Engineer: Which surface of GcrE does this minibinder cover?

Target: MTVTAQPPMPDEPSEDVPSAPDMSIDAEALLLCALLWMNEGTATTRFIVEYLDPKDFYNPAYGRLFAIIAEHLSEGGLVHPATIAGRISQSGTTQPWPGRGYQMFIADIVHLNARPEQAHWYAEQVLATSYRRQFHRMAEVLVHTAEHAPEDALFETLLKHGRSQRAAWKRRTDFAISIRGIDK

Starting binder: MKKLNEEDKEFFRRLLRKLLKGYKDMDEEDREELKRKFRNIAKKLGLDEDFFEKEFDKEVKKVENQ

A model of the two together, with the target as the first chain:
């Protein structure tokens, strides 16, 4: 008899709240929890680790942890909360972790109710919010350009950012297609 | 079934060893919060409360003696 009774959690539809992350249901933390339990990983979880970038994370500490997970996996290591904690400990602690140090930071994530099978769902949400942030940053640049750049630079700047945004949108939308290709 | 339980127990012990290294430098509030989170982790792994209490207390004593 398995005593691992885990109620399904985070099937709740998400309404994006642009500026107020909810720590208890934060997709970034749930993704990291799911990845920390991956061990050698599946084709899906390994793809997620290779596909996402630390800059996709709004919270810089979560992005940092993601980068550590990705580096460990790329070196052939098993991704486990204890191996990642050990890696952090061995690399020195000159950079602070939020609050009460990396031990509590890892515990805050590992205890969450997320599993590797759910990682693709959280990864899609992380990519969606990352794309919206990129779009917002581009809008700010375009407003600044409109106010300050020479007239003969306006159209080329628009085209440059438009091409960049098309690539960002394709990256955002191709994720679901790529995941389905793995499951076949 | 006994093999799966033993792997989960070893997983839990390794995690305790890594995350409790700074335990004696934590204030009481942080210690209680960390213990609560480890209790949740043990439940997630299907480990009973007696095992959790024994292993957590054992690791705390080990860290406090260093």
């Amino acid at each position: 008899m398995t005593v691992t009774a885990q109620p399904p959690m985070p099937d709740e539809p998400s309404e994006d709240v642009p500026s107020a992350p909810d720590m208890s249901i934060d997709a970034e933390a749930l993704l990291l929890c799911a990845l920390l339990w991956m061990n050698e990983g599946t084709a899906t979880t390994r793809f997620i680790v290779e596909y996402l970038d630390p800059k996709d994370f709004y919270n810089p500490a979560y992005g940092r942890l993601f980068a550590i997970i990705a580096e460990h996996l790329s070196e052939g290591g098993l991704v486990h909360p204890a191996t990642i904690a050990g890696r952090i400990s061995q690399s020195g602690t000159t950079q602070p972790w939020p609050g009460r140090g990396y031990q509590m930071f890892i515990a805050d994530i590992v205890h969450l109710n997320a599993r590797p099978e759910q990682a693709h769902w959280y990864a899609e949400q992380v990519l969606a919010t990352s794309y919206r942030r990129q779009f917002h940053r581009m809008a700010e640049v375009l407003v600044h350009t409109a106010e300050h750049a020479p007239e003969d630079a306006l159209f080329e700047t628009l085209l440059k950012h438009g091409r960049s945004q098309r690539a960002a949108w394709k990256r955002r939308t191709d994720f679901a297609i790529s995941i389905r290709g793995i499951d076949k | 079934m006994k093999k799966l339980n033993e792997e989960d127990k070893e997983f839990f012990r390794r995690l305790l060893r890594k995350l409790l290294k700074g335990y004696k430098d934590m204030d009481e509030e942080d210690r209680e919060e960390l213990k609560r989170k480890f209790r949740n982790i043990a439940k997630k792994l299907g480990l009973d409360e007696d095992f959790f209490e024994k292993e957590f207390d054992k690791e705390v004593k080990k860290v406090e003696n260093q």

Analyst: A mostly helical face and its neighboring loops. Binder helix 1 lies along target H80 to G86 and reaches Q103, I106 and A107. Helix 2 runs from target R100 past D108 and H111 to W37. Every structure and binding outcome here is computed, and none is measured.

Engineer: Each trial alters the working design, initially this starting binder. How would binding shift with F11H/L19N?

Analyst: It would probably weaken sharply. In helix 1, F11 rests against target H80, and L19 against Q103, I106 and A107. The variant has no reliable pose. Polar replacements may suit these nonpolar contacts poorly, but neither can be blamed alone.

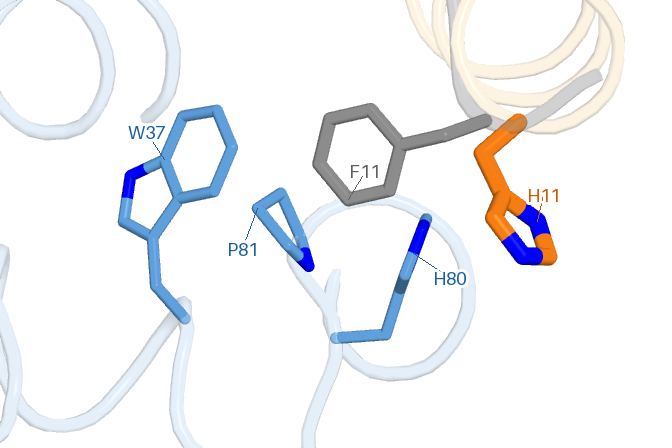
F11H laid onto the earlier pose near target W37, H80 and P81, with the old side chain gray, the new one orange and target residues blue. In every panel, a dashed line is a polar contact in that particular model; only those that persist from model to model count as bonds in the text.

Engineer: Is R14F/L15M bad news for binding?

Analyst: Yes, binding is predicted to weaken. In helix 1, R14 only grazes target A82 and T83, while L15 sits against P81 and A82. Both replacements are hydrophobic, but shape may matter too. Without a dependable pose, the cause stays open.

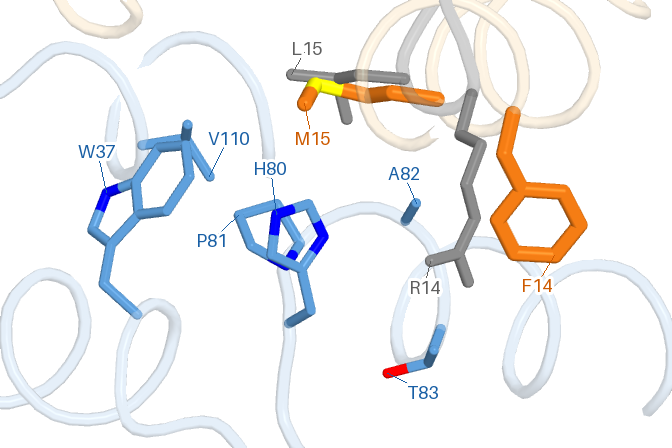
R14F/L15M near target P81, A82 and T83.

Engineer: Would the L15I/I41M variant lose grip?

Analyst: Yes, its predicted grip loosens greatly. Helix 2's I41 nestles against target W37, V110 and H111, and L15 covers P81 and A82. No convincing pose emerges. Moving a branch at 15 or removing one at 41 could spoil a close fit.

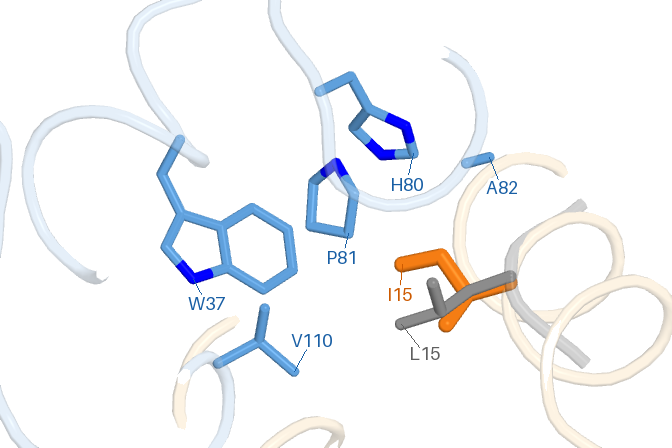
L15I near target H80, P81 and A82.

Engineer: What would E33D/K37I do to binding?

Analyst: It would likely weaken it severely. In helix 2, E33 forms a salt bridge with target R100, and K37 forms one with D108 while lying against A107 and H111. Aspartate has less reach and isoleucine no charge, so both bridges may suffer, though no trustworthy pose confirms that.

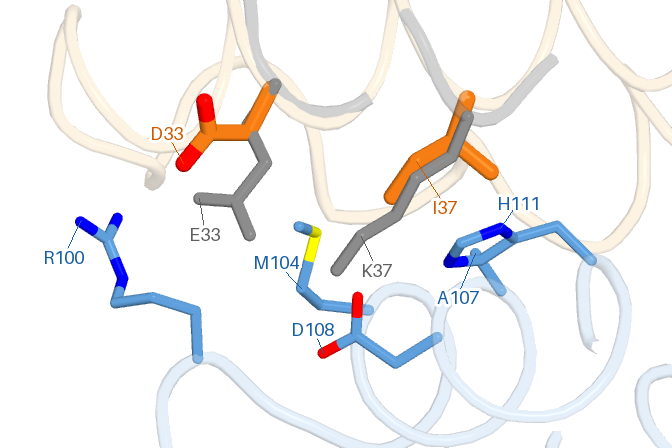
E33D/K37I near target R100, D108 and H111.

Engineer: Is K18H bad news?

Analyst: No, the prediction is very good news. Histidine keeps this helix 1 position against target A85 and G86 and adds a backbone hydrogen bond with Y102. Elsewhere, binder F11 gains target L78, K21 bonds to S89, and D30 meets M104. The compact ring may seat better against these small residues. K18H enters the working design.

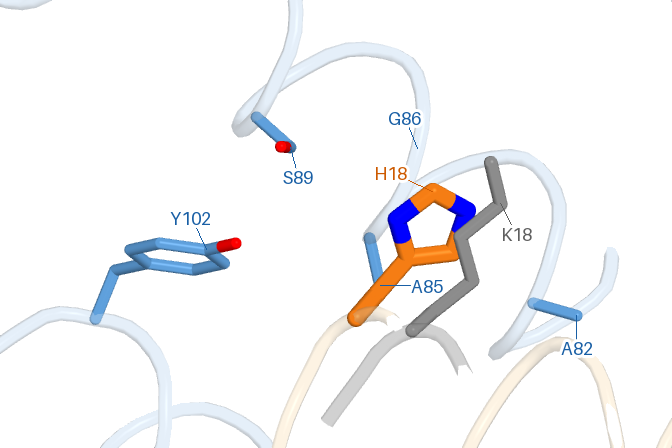
K18H near target A85, G86 and Y102.

Engineer: Would K44E cost the binder its grip?

Analyst: Yes, the modelled grip loosens drastically, leaving no credible pose. Helix 2's K44 leans on target W37 and hydrogen-bonds to the backbone of V110, L112 and A114. Lysine can donate to backbone carbonyl oxygens, whereas glutamate cannot and would probably be repelled.

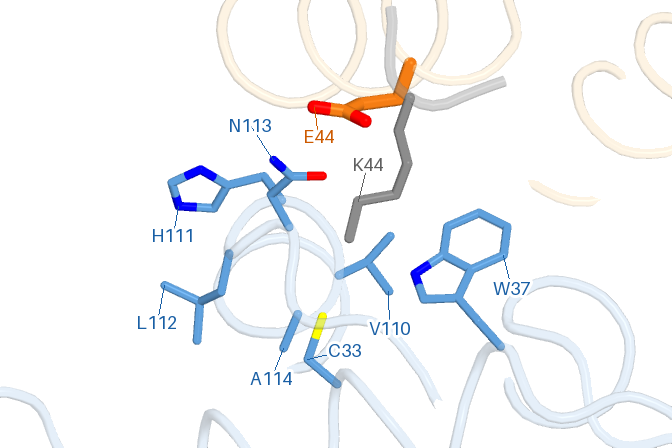
K44E near target W37, V110, L112 and A114.

Engineer: How would binding respond to H18R/L34V?

Analyst: It would probably fall steeply. The pose shifts, and R18 bonds to target Q103 instead of contacting A85, G86 and Y102. In helix 2, valine loses leucine's contact with target M104. Binder F11 moves from L78 and H80 to P81, A82 and A85, while L15 loses P81. Either substitution could drive the shift.

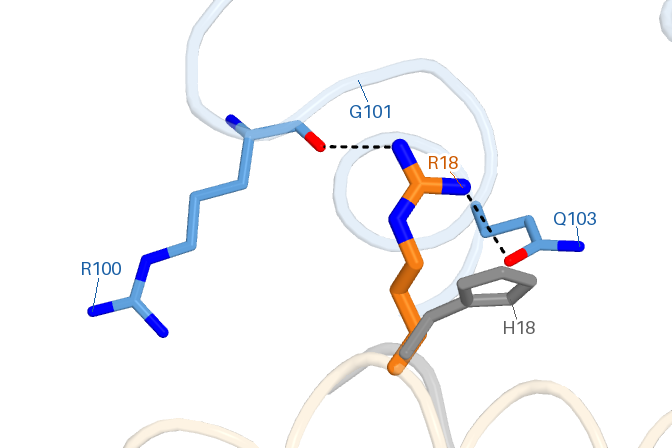
H18R near target R100, G101 and Q103, with the old binder laid onto the new pose.

Engineer: Does L19V spell trouble for binding?

Analyst: Yes, weaker binding is expected. Leucine spans target Q103, I106 and A107, but valine reaches only Q103. Binder K44 also loses its bond to target A114. This lone substitution suggests that position 19 needs length as well as hydrophobicity.

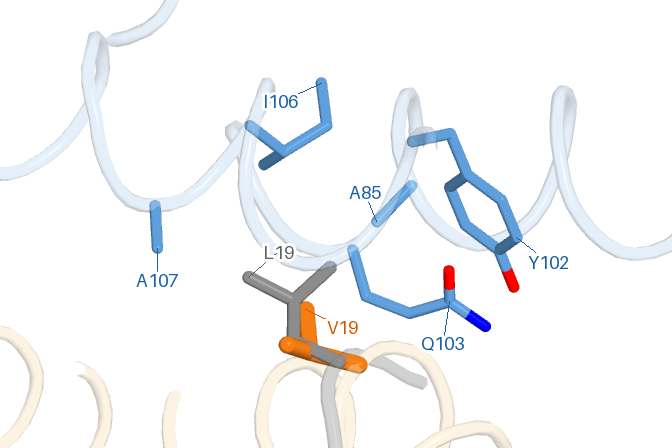
L19V near target Q103, I106 and A107.

Engineer: Would E33W/N40Y loosen the grip?

Analyst: Yes, by a wide margin in the prediction. Tryptophan cannot replace E33's salt bridge to target R100. N40, also in helix 2, merely brushes target H111, and tyrosine adds bulk there. The pose is too uncertain to distinguish lost charge pairing from crowding.

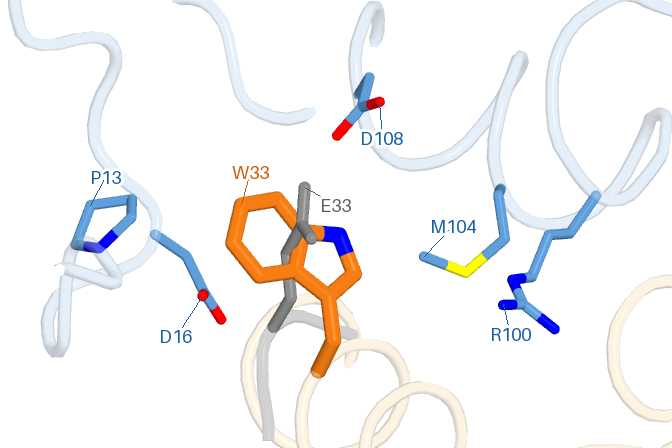
E33W near target R100, M104 and D108.

Engineer: How would binding shift with F11V/L34G?

Analyst: It would likely weaken greatly. V11 keeps target H80 but loses L78, and G34 scarcely reaches M104. Binder R14 settles against target A82, but H18 loses G86 and Y102, and L19 loses A107. Smaller side chains offer less packing, and glycine may also destabilize helix 2.

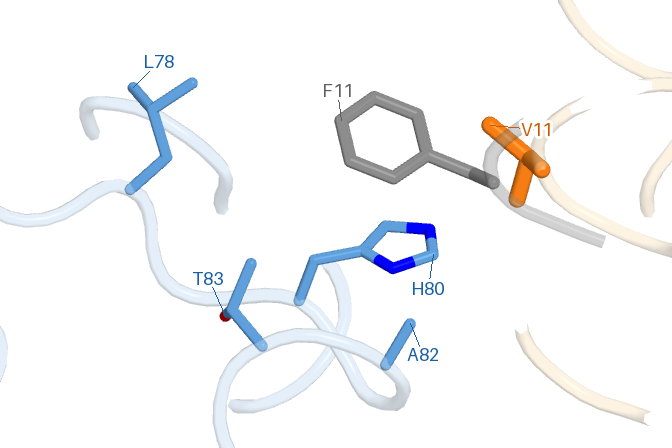
F11V near target L78 and H80.

Engineer: Is R14P bad news?

Analyst: No, it is predicted to be neither good nor bad. Arginine skims target A82 and T83, proline skims only A82, and binder D30 loses target M104. Arginine apparently contributes little here, although proline can strain a helix. The working design keeps R14.

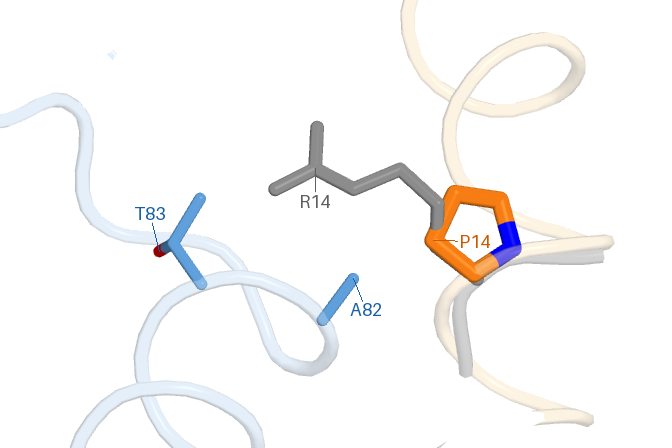
R14P near target A82 and T83.

Engineer: Would the F11Q/R14A variant lose grip?

Analyst: No, its predicted grip tightens. Q11 gives up target L78 but stays against H80 and hydrogen-bonds to it, while A14 just grazes A82. Binder N40 gains a bond to target H111, and K44 loses its bond to A114. Glutamine's amide plausibly suits the histidine, though neither substitution is isolated. Both join the working design.

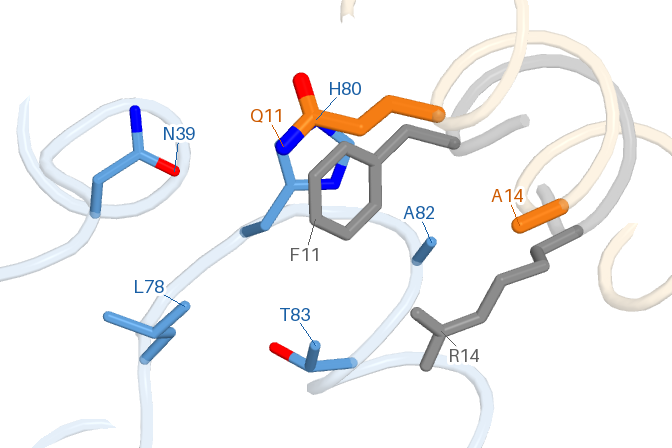
F11Q/R14A near target L78, H80 and A82.

Engineer: What would E33A/I41L do to binding?

Analyst: It would probably weaken it substantially. A33 loses the salt bridge to target R100 and contact with M104. L41 keeps target W37 but misses V110 and H111. Binder K37, N40 and K44 also lose packing on D108, the H111 bond and packing on W37, respectively. Lost charge and altered branching may both unsettle helix 2.

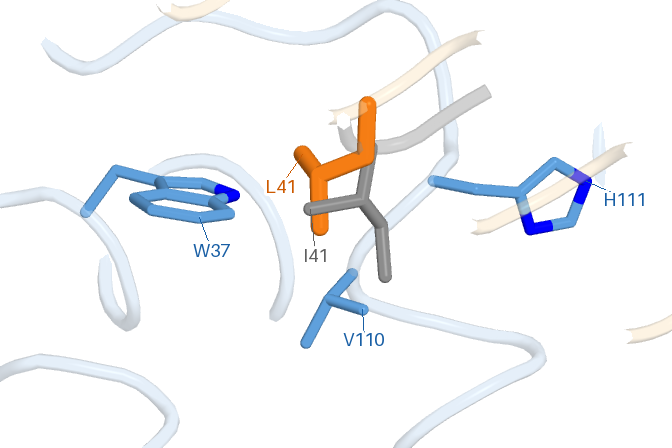
I41L near target W37, V110 and H111.

Engineer: Is L34M/K44R bad news for binding?

Analyst: No, it is good news in the prediction. Leucine touches only target M104, while the longer, flexible methionine adds Q103 and A107. R44 keeps target W37 and bonds to the backbone of L112 and A114 instead of V110 and L112, despite the like charge of R115 nearby. Either may supply the gain, and the working design takes both.

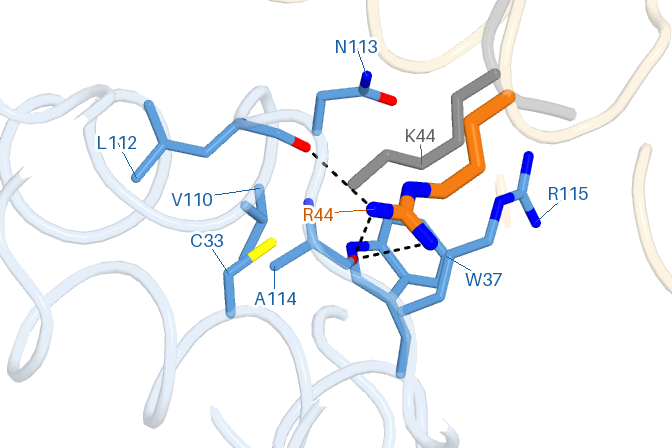
K44R near target W37, L112, A114 and R115.

Engineer: Would G22P loosen the grip?

Analyst: No, the expected grip stays about the same. In helix 1, proline turns glycine's faint touch on target Q103 into packing, while binder D30 loses its packing on R100. These changes may offset each other. G22 stays.

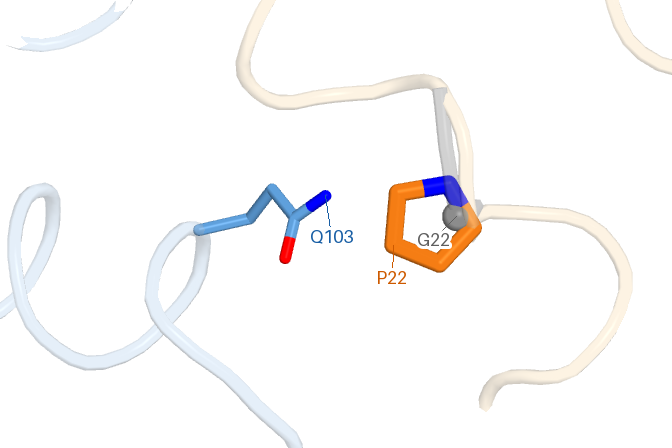
G22P near target Q103.

Engineer: How would binding shift with K3E/N40P?

Analyst: It would probably change little. Position 3, early in helix 1, makes no lasting target contact with either charge. P40 rests against target H111 where asparagine forms a hydrogen bond, suggesting that bond is dispensable. Binder E33 gains target M104 but approaches the like-charged D108. Neither substitution is kept.

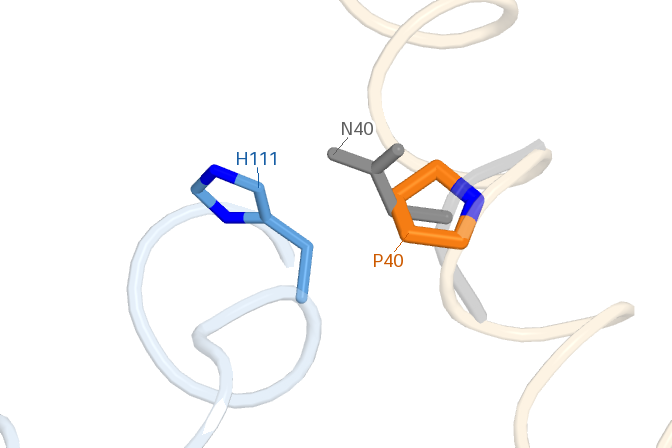
N40P near target H111.

Engineer: Does A14V/R44V spell trouble?

Analyst: Yes, binding is predicted to drop sharply. V14 makes fuller contact with target A82, and V44 retains W37, but the backbone bonds to L112 and A114 vanish. Binder E33 also nears target D108. The missing donor is the likelier cause, consistent with K44E, though A14V may contribute.

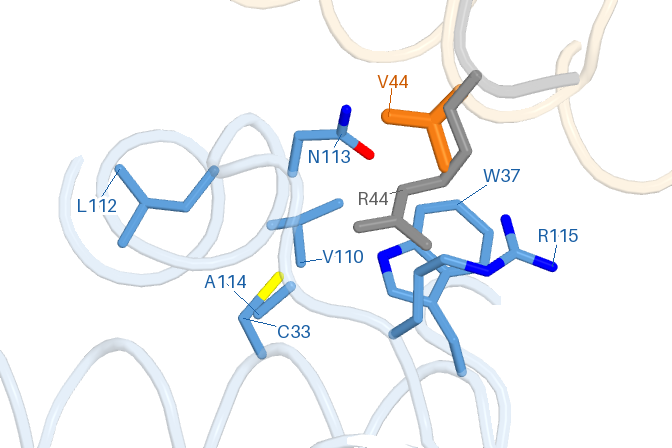
R44V near target W37, L112 and A114.

Engineer: Which design comes out best overall?

Analyst: The one carrying F11Q/R14A/K18H/L34M/K44R. It has a confidently modelled interface and is predicted to bind far better than the start.

Final binder: MKKLNEEDKEQFRALLRHLLKGYKDMDEEDREEMKRKFRNIAKRLGLDEDFFEKEFDKEVKKVENQ

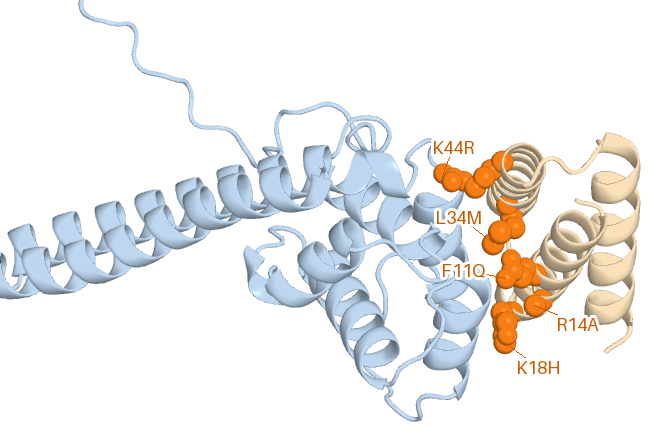
The final complex, with the target pale blue, the binder pale orange and side chains that differ from the start as orange spheres.

Engineer: What does this target want from a binder?

Analyst: On helix 1, the predictions favor histidine at 18 against target A85 and G86, although its Y102 bond is absent from the final model. They favor leucine at 19 reaching I106 and A107, and leucine at 15 over P81 and A82. Glutamine at 11, bonding to target H80, does well alongside alanine at 14.

On helix 2, they favor methionine at 34 across target Q103, M104 and A107, isoleucine at 41 against W37, V110 and H111, and a long, positive donor at 44 for the backbone around L112 and A114. Charges are best kept complementary, with acidic binder residues such as D27 and D30 by target R100, and binder K37 by D108.

The clearest things to avoid are shortening 19 and making 44 acidic. Shrinking 34, reshaping 15 or 41, and replacing E33 or K37 also look unfavorable, but that evidence comes only from paired substitutions.